Side-chain changes in a nanobody against an ABM domain-containing protein

Our target is an ABM domain-containing protein, with this sequence: MKFVQIIDFETERLDEMEQLLEGARQRMEGQEGGPTHRILLKDRDTPGRYLAVIEFESFEEAMRNNERPETSQMAEQLGALCTRAPRFVNCDLVDSRELK

Our starting binder is a nanobody: DVQLVESGGGLVQAGGSLRLSCAASGFTFSDYYMYWGRQAPGKGREWVSGIFAGTDDTAYASSVKGRFTISRDNAKNTLYLQMNNLKPEDTALYYCAKLTIYRSGGLPQFIEMYWGQGTQVTVSS

In silico complex, binder last:
């Protein structure tokens, strides 16, 4: 079963956040595991609020990714760019469909 | 409880230097990622520099890299920021911060952040 982590965060430094995320993606390029898909959403009603929806092939792959030291360091740097503490929601993917 | 007390701010002319200190208590200082942030009037908080637990690897915002140096003395529970070649745009309230990632089942559940009251740095042109 695929696993999805939703990160609810606020920042005034989205450009710096995207640079850190791109660096993390490049480090994982060509390696097994890690995130397989990411959607970044901007809240239309709350300025500066975003949701990152990060997909993994399984809960176990998310656990292995989270055990990497560079993942912890990146999470610390991303947290420091937020205007409040980020919120995490850890989910199993129940259904995903193309609707036209 | 966690306490972070910054000092060493002041008024300085452009091109000058300051060294900030952050006295920490209420936690095992060496176990945590620590960072300096700053907030200029009318702006949001900006991360400036961080130092990682264990290795003491450092990271810097591009706007301060080459001018600022973060360090810590684990024996004194003190975080430092050496600021050289200061510019008027460095004017801000500087604060130190502790960031803790709480995990359940090996995954992040939430992040807790503590920061001090800050020390004012004013760079005149």

The site spans target helices from F59 to L81, strand residues such as F3, F88 and N90, and nearby loops. The nanobody's CDR1 and CDR2 loops lay aromatic rings along the helix bearing target Q73 to A80, while CDR3 reaches across target F88 to a largely hydrophobic patch around target F3, F59 and M63.

Every structure and outcome here is computed, and nothing is measured. Numbering runs sequentially along each chain, without an antibody scheme. Mutations are always in the binder, and each candidate is compared with the parent sequence, meaning the best design so far.

Candidate 1. We begin with Y to N at position 35, L to S at 107 and I to L at 111. Y35 rests on target A80, L107 on the hydrophobic patch, and I111 on target P86 and F88. Together the mutations are predicted to destabilize the complex, so we keep the starting sequence. No reliable pose emerges, but a small polar serine plausibly leaves the patch poorly covered.

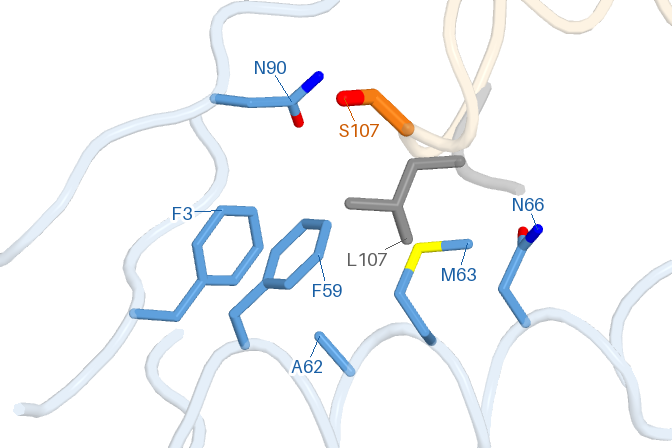
L to S at position 107 beside target F3, F59 and M63, with the old side chain gray, the new one orange and target residues blue. These views use one predicted model apiece and draw its polar contacts as dashes; some don't hold up in repeat predictions, and the text doesn't count them.

Candidate 2. Next come P to I at position 108, F to T at 110 and I to F at 111, all in CDR3. Each old residue meets target F88, F110 only faintly, and the P108 backbone hydrogen-bonds to target N90. This set is predicted to stabilize the complex and becomes the parent sequence. I108 lies against target N66 and F88, with a backbone hydrogen bond to N66, and binder R103 gains a bond to the N66 backbone. T110 stays peripheral. F111 reaches target A75 and G79 as well as P86 and F88, so its larger ring may help by bridging helix and strand.

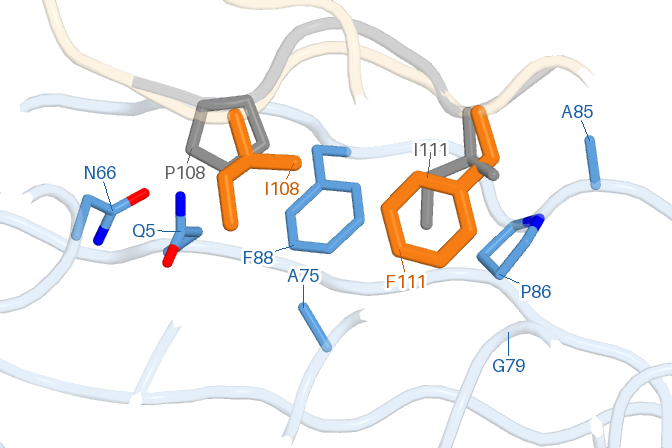
I to F at position 111 and P to I at 108, with target N66, A75, G79, P86 and F88.

Candidate 3. Now take T to W at position 110 and F to K at 111. T110 only grazes target P86 and F88, while F111 forms that bridge. The prediction is a strongly destabilized complex, with no dependable pose. A likely cost is putting lysine's charge on a nonpolar surface, though the bulky tryptophan may contribute.

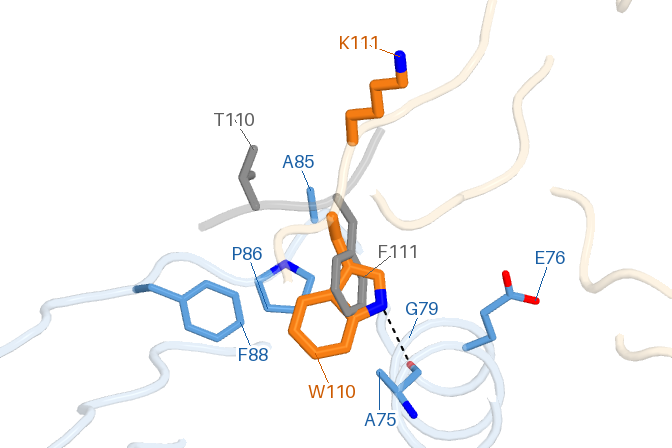
T to W at position 110 and F to K at 111, near target A75, G79, P86 and F88.

Candidate 4. Here we have Y to M at position 35, over target A80, and L to Y at 107, in the hydrophobic patch. The pair is predicted to destabilize the complex severely, and the binder cannot be placed with confidence. Tyrosine may be too long and polar for the patch, and methionine may poorly replace the flat ring at 35.

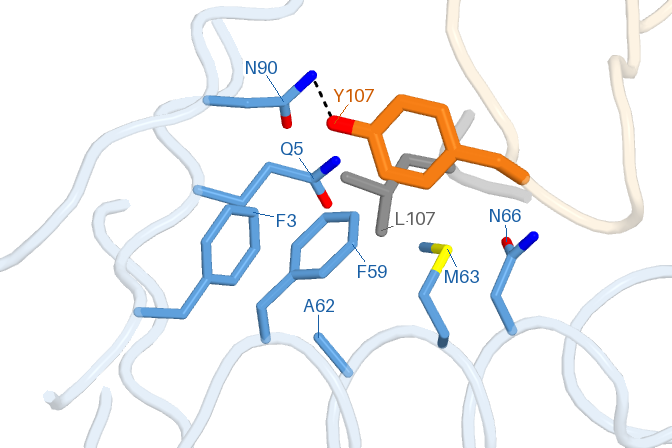
L to Y at position 107 among target F3, F59, A62 and M63.

Candidate 5. Consider Y to N at position 33 and R to N at 103. Y33 leans on target E76, and R103 hydrogen-bonds to target S72 and the N66 backbone. We see a large predicted destabilization. There is no trustworthy pose to inspect, but asparagine is shorter than either residue and probably struggles to reach their partners.

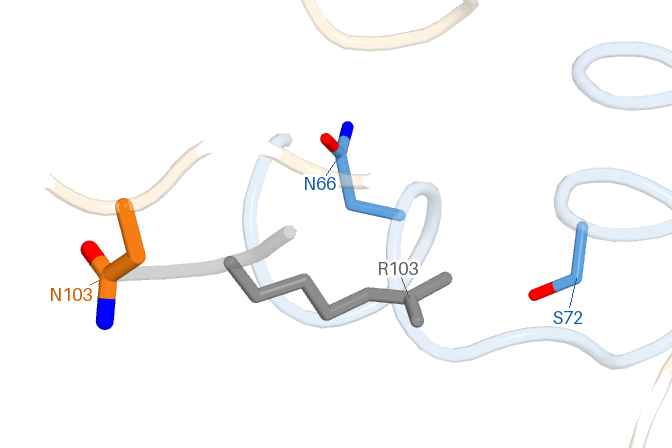
R to N at position 103, laid onto the earlier design's pose, with target N66 and S72.

Candidate 6. This one pairs F to H at position 52 with R to I at 103. F52, in CDR2, covers target Q73, E76 and Q77, while R103 makes the bonds just described. The complex is predicted to be much less stable, and its geometry is uncertain. Isoleucine's side chain cannot hydrogen-bond, and histidine offers less nonpolar surface; either could be responsible.

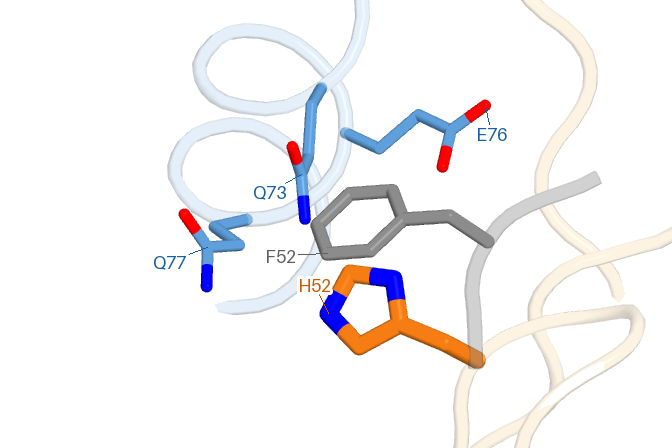
F to H at position 52 against target Q73, E76 and Q77.

Candidate 7. We turn to L to W at position 107, in the hydrophobic patch, and F to V at 111, between target A75 and F88. These mutations are predicted to destabilize the complex greatly, leaving no convincing pose. Both remain hydrophobic, which suggests a problem of shape: tryptophan may crowd its site while valine underfills the other.

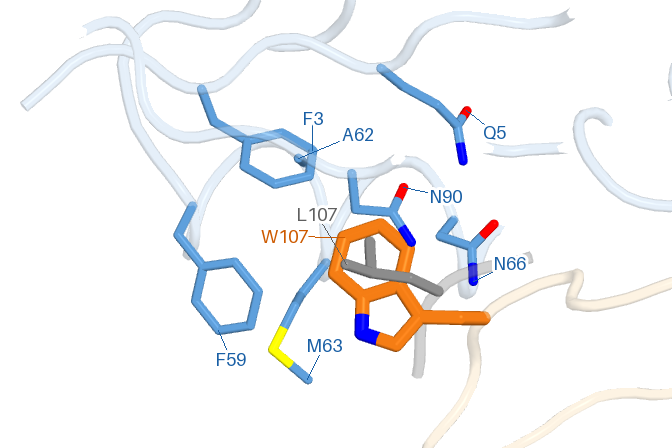
L to W at position 107, surrounded by target F3, F59, M63 and N66.

Candidate 8. The mutations are I to P at position 108 and Q to R at 109. I108 contacts target N66 and F88, and Q109 pairs backbone to backbone with F88. They are predicted to stabilize the complex substantially, and both enter the parent sequence. P108 recovers the backbone bond to target N90, and R109 keeps the pairing. Binder Y33 and W47 gain contacts with target Q77, but R103 loses its hydrogen bonds and R109 sits near the like charge of target R87. These mixed changes do not explain so large a gain.

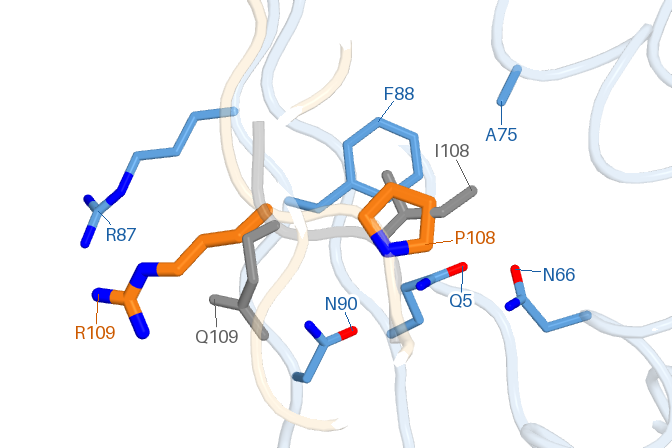
I to P at position 108 and Q to R at 109, with target N66, R87, F88 and N90.

Candidate 9. Now we combine Y to A at position 32 with P to I at 108. Y32, in CDR1, has no lasting target contact, while P108 meets target F88 and N90. The combination is predicted to stabilize the complex, so it becomes the parent sequence. I108 bonds to target N66 again. The backbones of binder R45 and A53 gain hydrogen bonds to target E12 and E76, respectively, as Y33 and W47 leave target Q77. Since both directions of the exchange at 108 accompany gains, we cannot credit either residue alone.

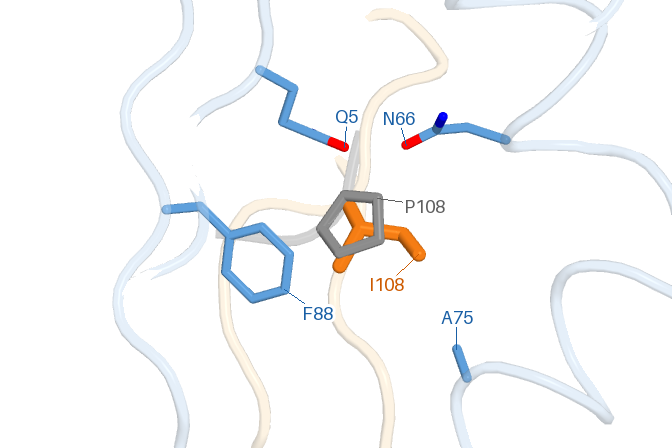
P to I at position 108 beside target Q5, N66, A75 and F88.

Candidate 10. Within CDR3, take R to K at position 103, G to L at 106 and I to D at 108. R103 bonds to target N66 and S72, G106 skims target M63, N66 and E67, and I108 touches target N66 and F88. Destabilization is the predicted result. L106 gains packing against target F59 and M63, and D108 hydrogen-bonds to target N90, but K103 hardly reaches its partners. Losing arginine's bonds and isoleucine's packing probably outweighs the additions.

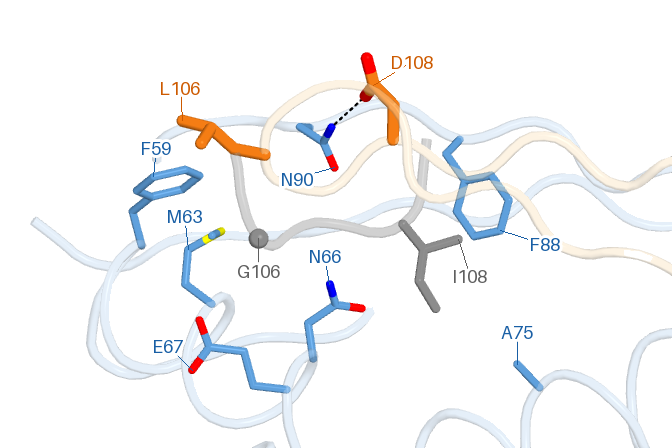
I to D at position 108 and G to L at 106, with target F59, M63, N66, F88 and N90.

Candidate 11. Next are L to T at position 99 and F to M at 111. L99 lies on target E76 and G79, and F111 also reaches G79. This pair is predicted to destabilize the complex sharply. T99 merely brushes E76, M111 keeps target A75, P86 and F88 but loses G79, and binder A53 loses its bond to E76. Thinner packing along this helix is the likely reason.

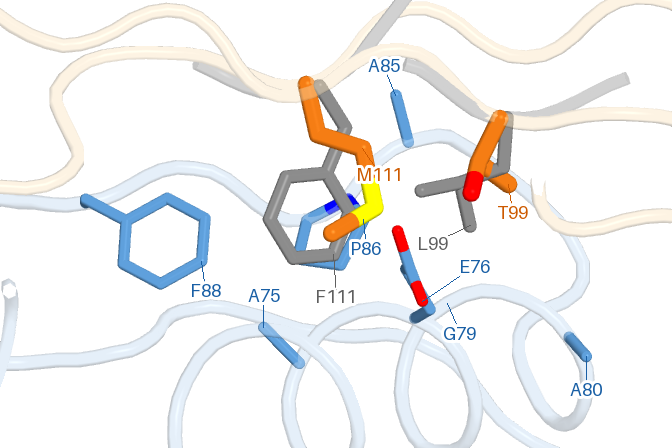
F to M at position 111 and L to T at 99, near target A75, E76, G79 and F88.

Candidate 12. Here F to I at position 111, the bridging residue, comes with M to Y at 113, which rests on target A85. Predicted stability is essentially unchanged, and the parent sequence stays. I111 gives up target A75 and G79, but Y113 settles against G79 and hydrogen-bonds to its backbone, perhaps compensating.

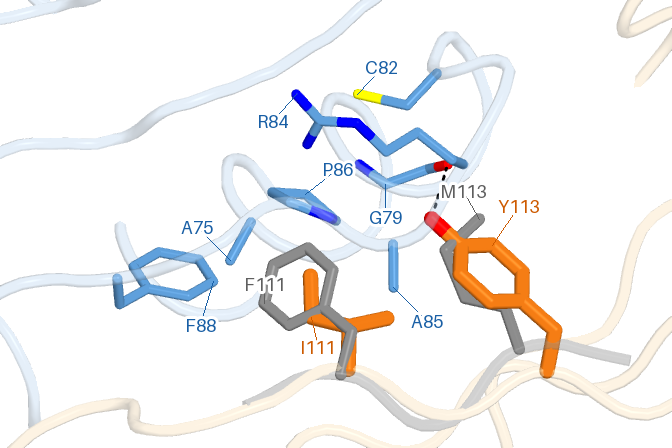
F to I at position 111 and M to Y at 113, with target A75, G79, A85, P86 and F88.

Candidate 13. We move to Y to M at position 33, L to V at 107 and F to L at 111. The old residues cover target E76, the hydrophobic patch and the span from target A75 to F88, respectively. The trio is predicted to destabilize the complex. M33 and V107 keep the same partners, whereas L111 loses target A75 and G79. That loss seems tolerable in candidate 12, so looser packing at 33 or 107 may also matter.

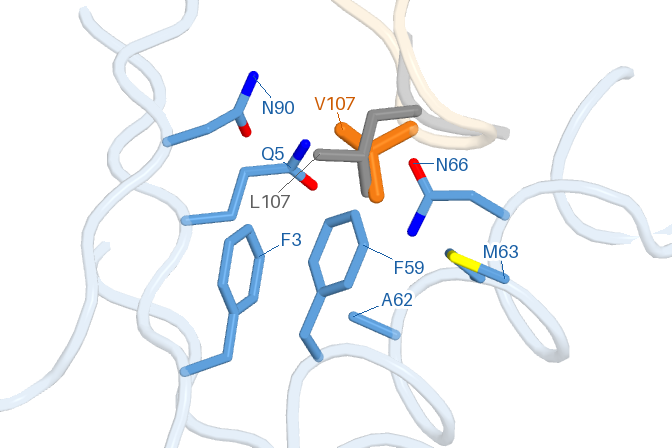
L to V at position 107 among target F3, F59, A62, M63 and N66.

Candidate 14. Take A to K at position 59 and R to S at 109. Binder A59 lightly touches target Q77, and R109 in this parent only skirts target F88 and N90. The complex is predicted to be about as stable as before, and neither mutation is kept. Both new residues remain marginal contacts, which may explain the tolerance and cautions against crediting arginine alone for candidate 8.

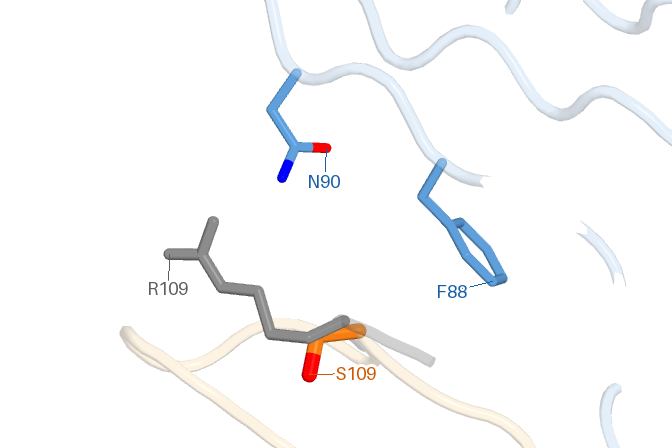
R to S at position 109 beside target F88 and N90.

Candidate 15. Now F to I at position 29 joins F to I at 111. F29 has no persistent target contact, while F111 spans target A75, G79, P86 and F88. The prediction shows no clear change in stability, so we retain the parent sequence. I111 holds only P86 and F88, but binder M113 picks up G79 and the I108 backbone bonds to target N90. Neighbors apparently can make up for the missing ring.

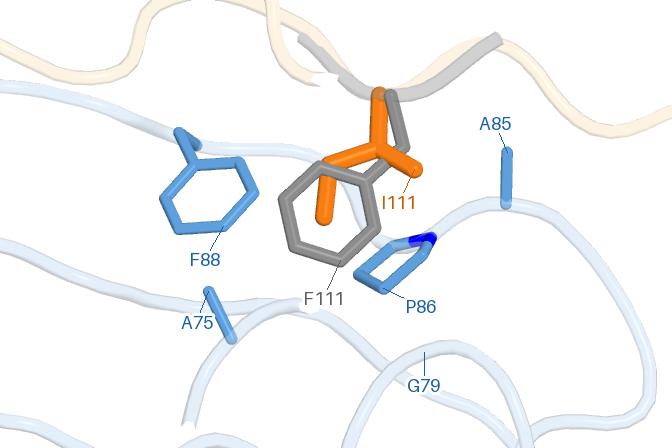
F to I at position 111 with target A75, G79, A85, P86 and F88.

Candidate 16. Consider D to S at position 57 and L to W at 99. D57, in CDR2, hydrogen-bonds to target Q73, and L99 sits against target E76 and G79. These changes are predicted to destabilize the complex heavily, and no pose is reliable. Tryptophan may not fit so close to the helix, and serine may fall short of Q73.

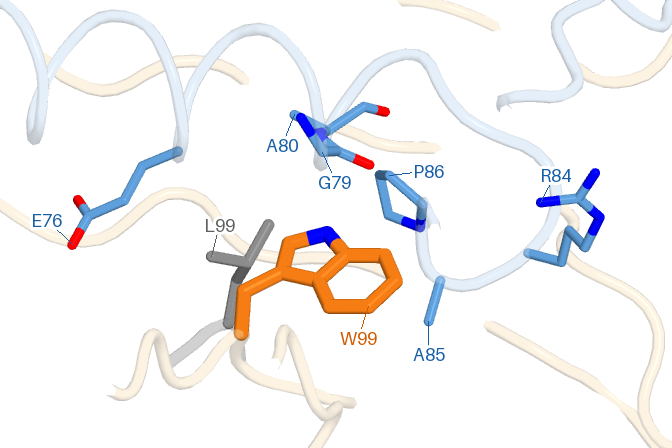
L to W at position 99 near target E76, G79 and A80.

Candidate 17. Here we have I to P at position 108 and M to P at 113. I108 engages target N66 and F88, and M113 touches target A85. Strong destabilization is predicted, without a well-defined pose. Proline at 108 is accommodated in candidate 8, so suspicion falls on 113, where it could distort the backbone at the base of CDR3.

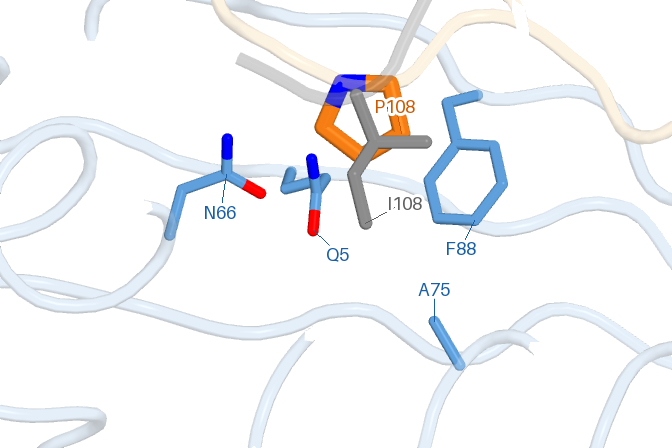
I to P at position 108 beside target Q5, N66, A75 and F88.

The best design overall is candidate 9, predicted to form a far more stable complex than the start. It carries Y to A at position 32, P to I at 108, Q to R at 109, F to T at 110 and I to F at 111, and its interface is modelled with confidence.

Its sequence is: DVQLVESGGGLVQAGGSLRLSCAASGFTFSDAYMYWGRQAPGKGREWVSGIFAGTDDTAYASSVKGRFTISRDNAKNTLYLQMNNLKPEDTALYYCAKLTIYRSGGLIRTFEMYWGQGTQVTVSS

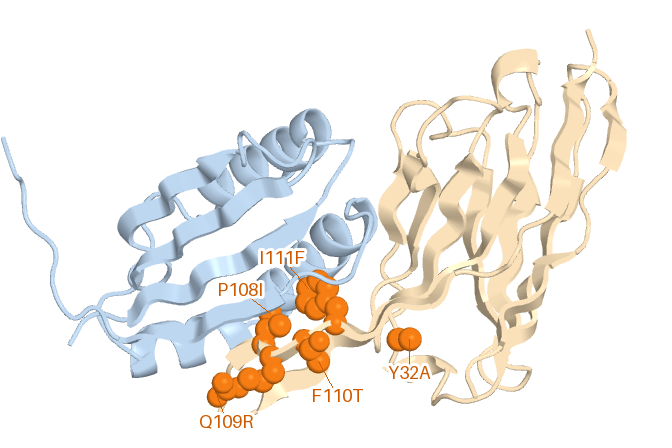
The whole final complex, with the target pale blue, the binder pale orange and side chains that differ from the start as orange spheres.

So what does this target want? Because the mutations come in groups, each preference is an inference. The predictions favor a hydrophobic CDR3 with well-matched sizes: leucine at 107 for the patch around target F3, F59 and M63, leucine at 99 against target E76 and G79, and isoleucine or proline at 108 over target F88. At 111 they favor phenylalanine, with isoleucine comparable when residue 113 covers target G79.

Around that core, they favor keeping aromatic rings at binder positions 33, 35 and 52 along the target helix, arginine at 103 to reach target N66 and S72, and aspartate at 57 for target Q73. Binder positions 29, 32, 59 and 109 look more forgiving. The predictions argue against large aromatics at 99 or 107, small polar residues at those same positions, charge at 108 or 111, and proline at 113.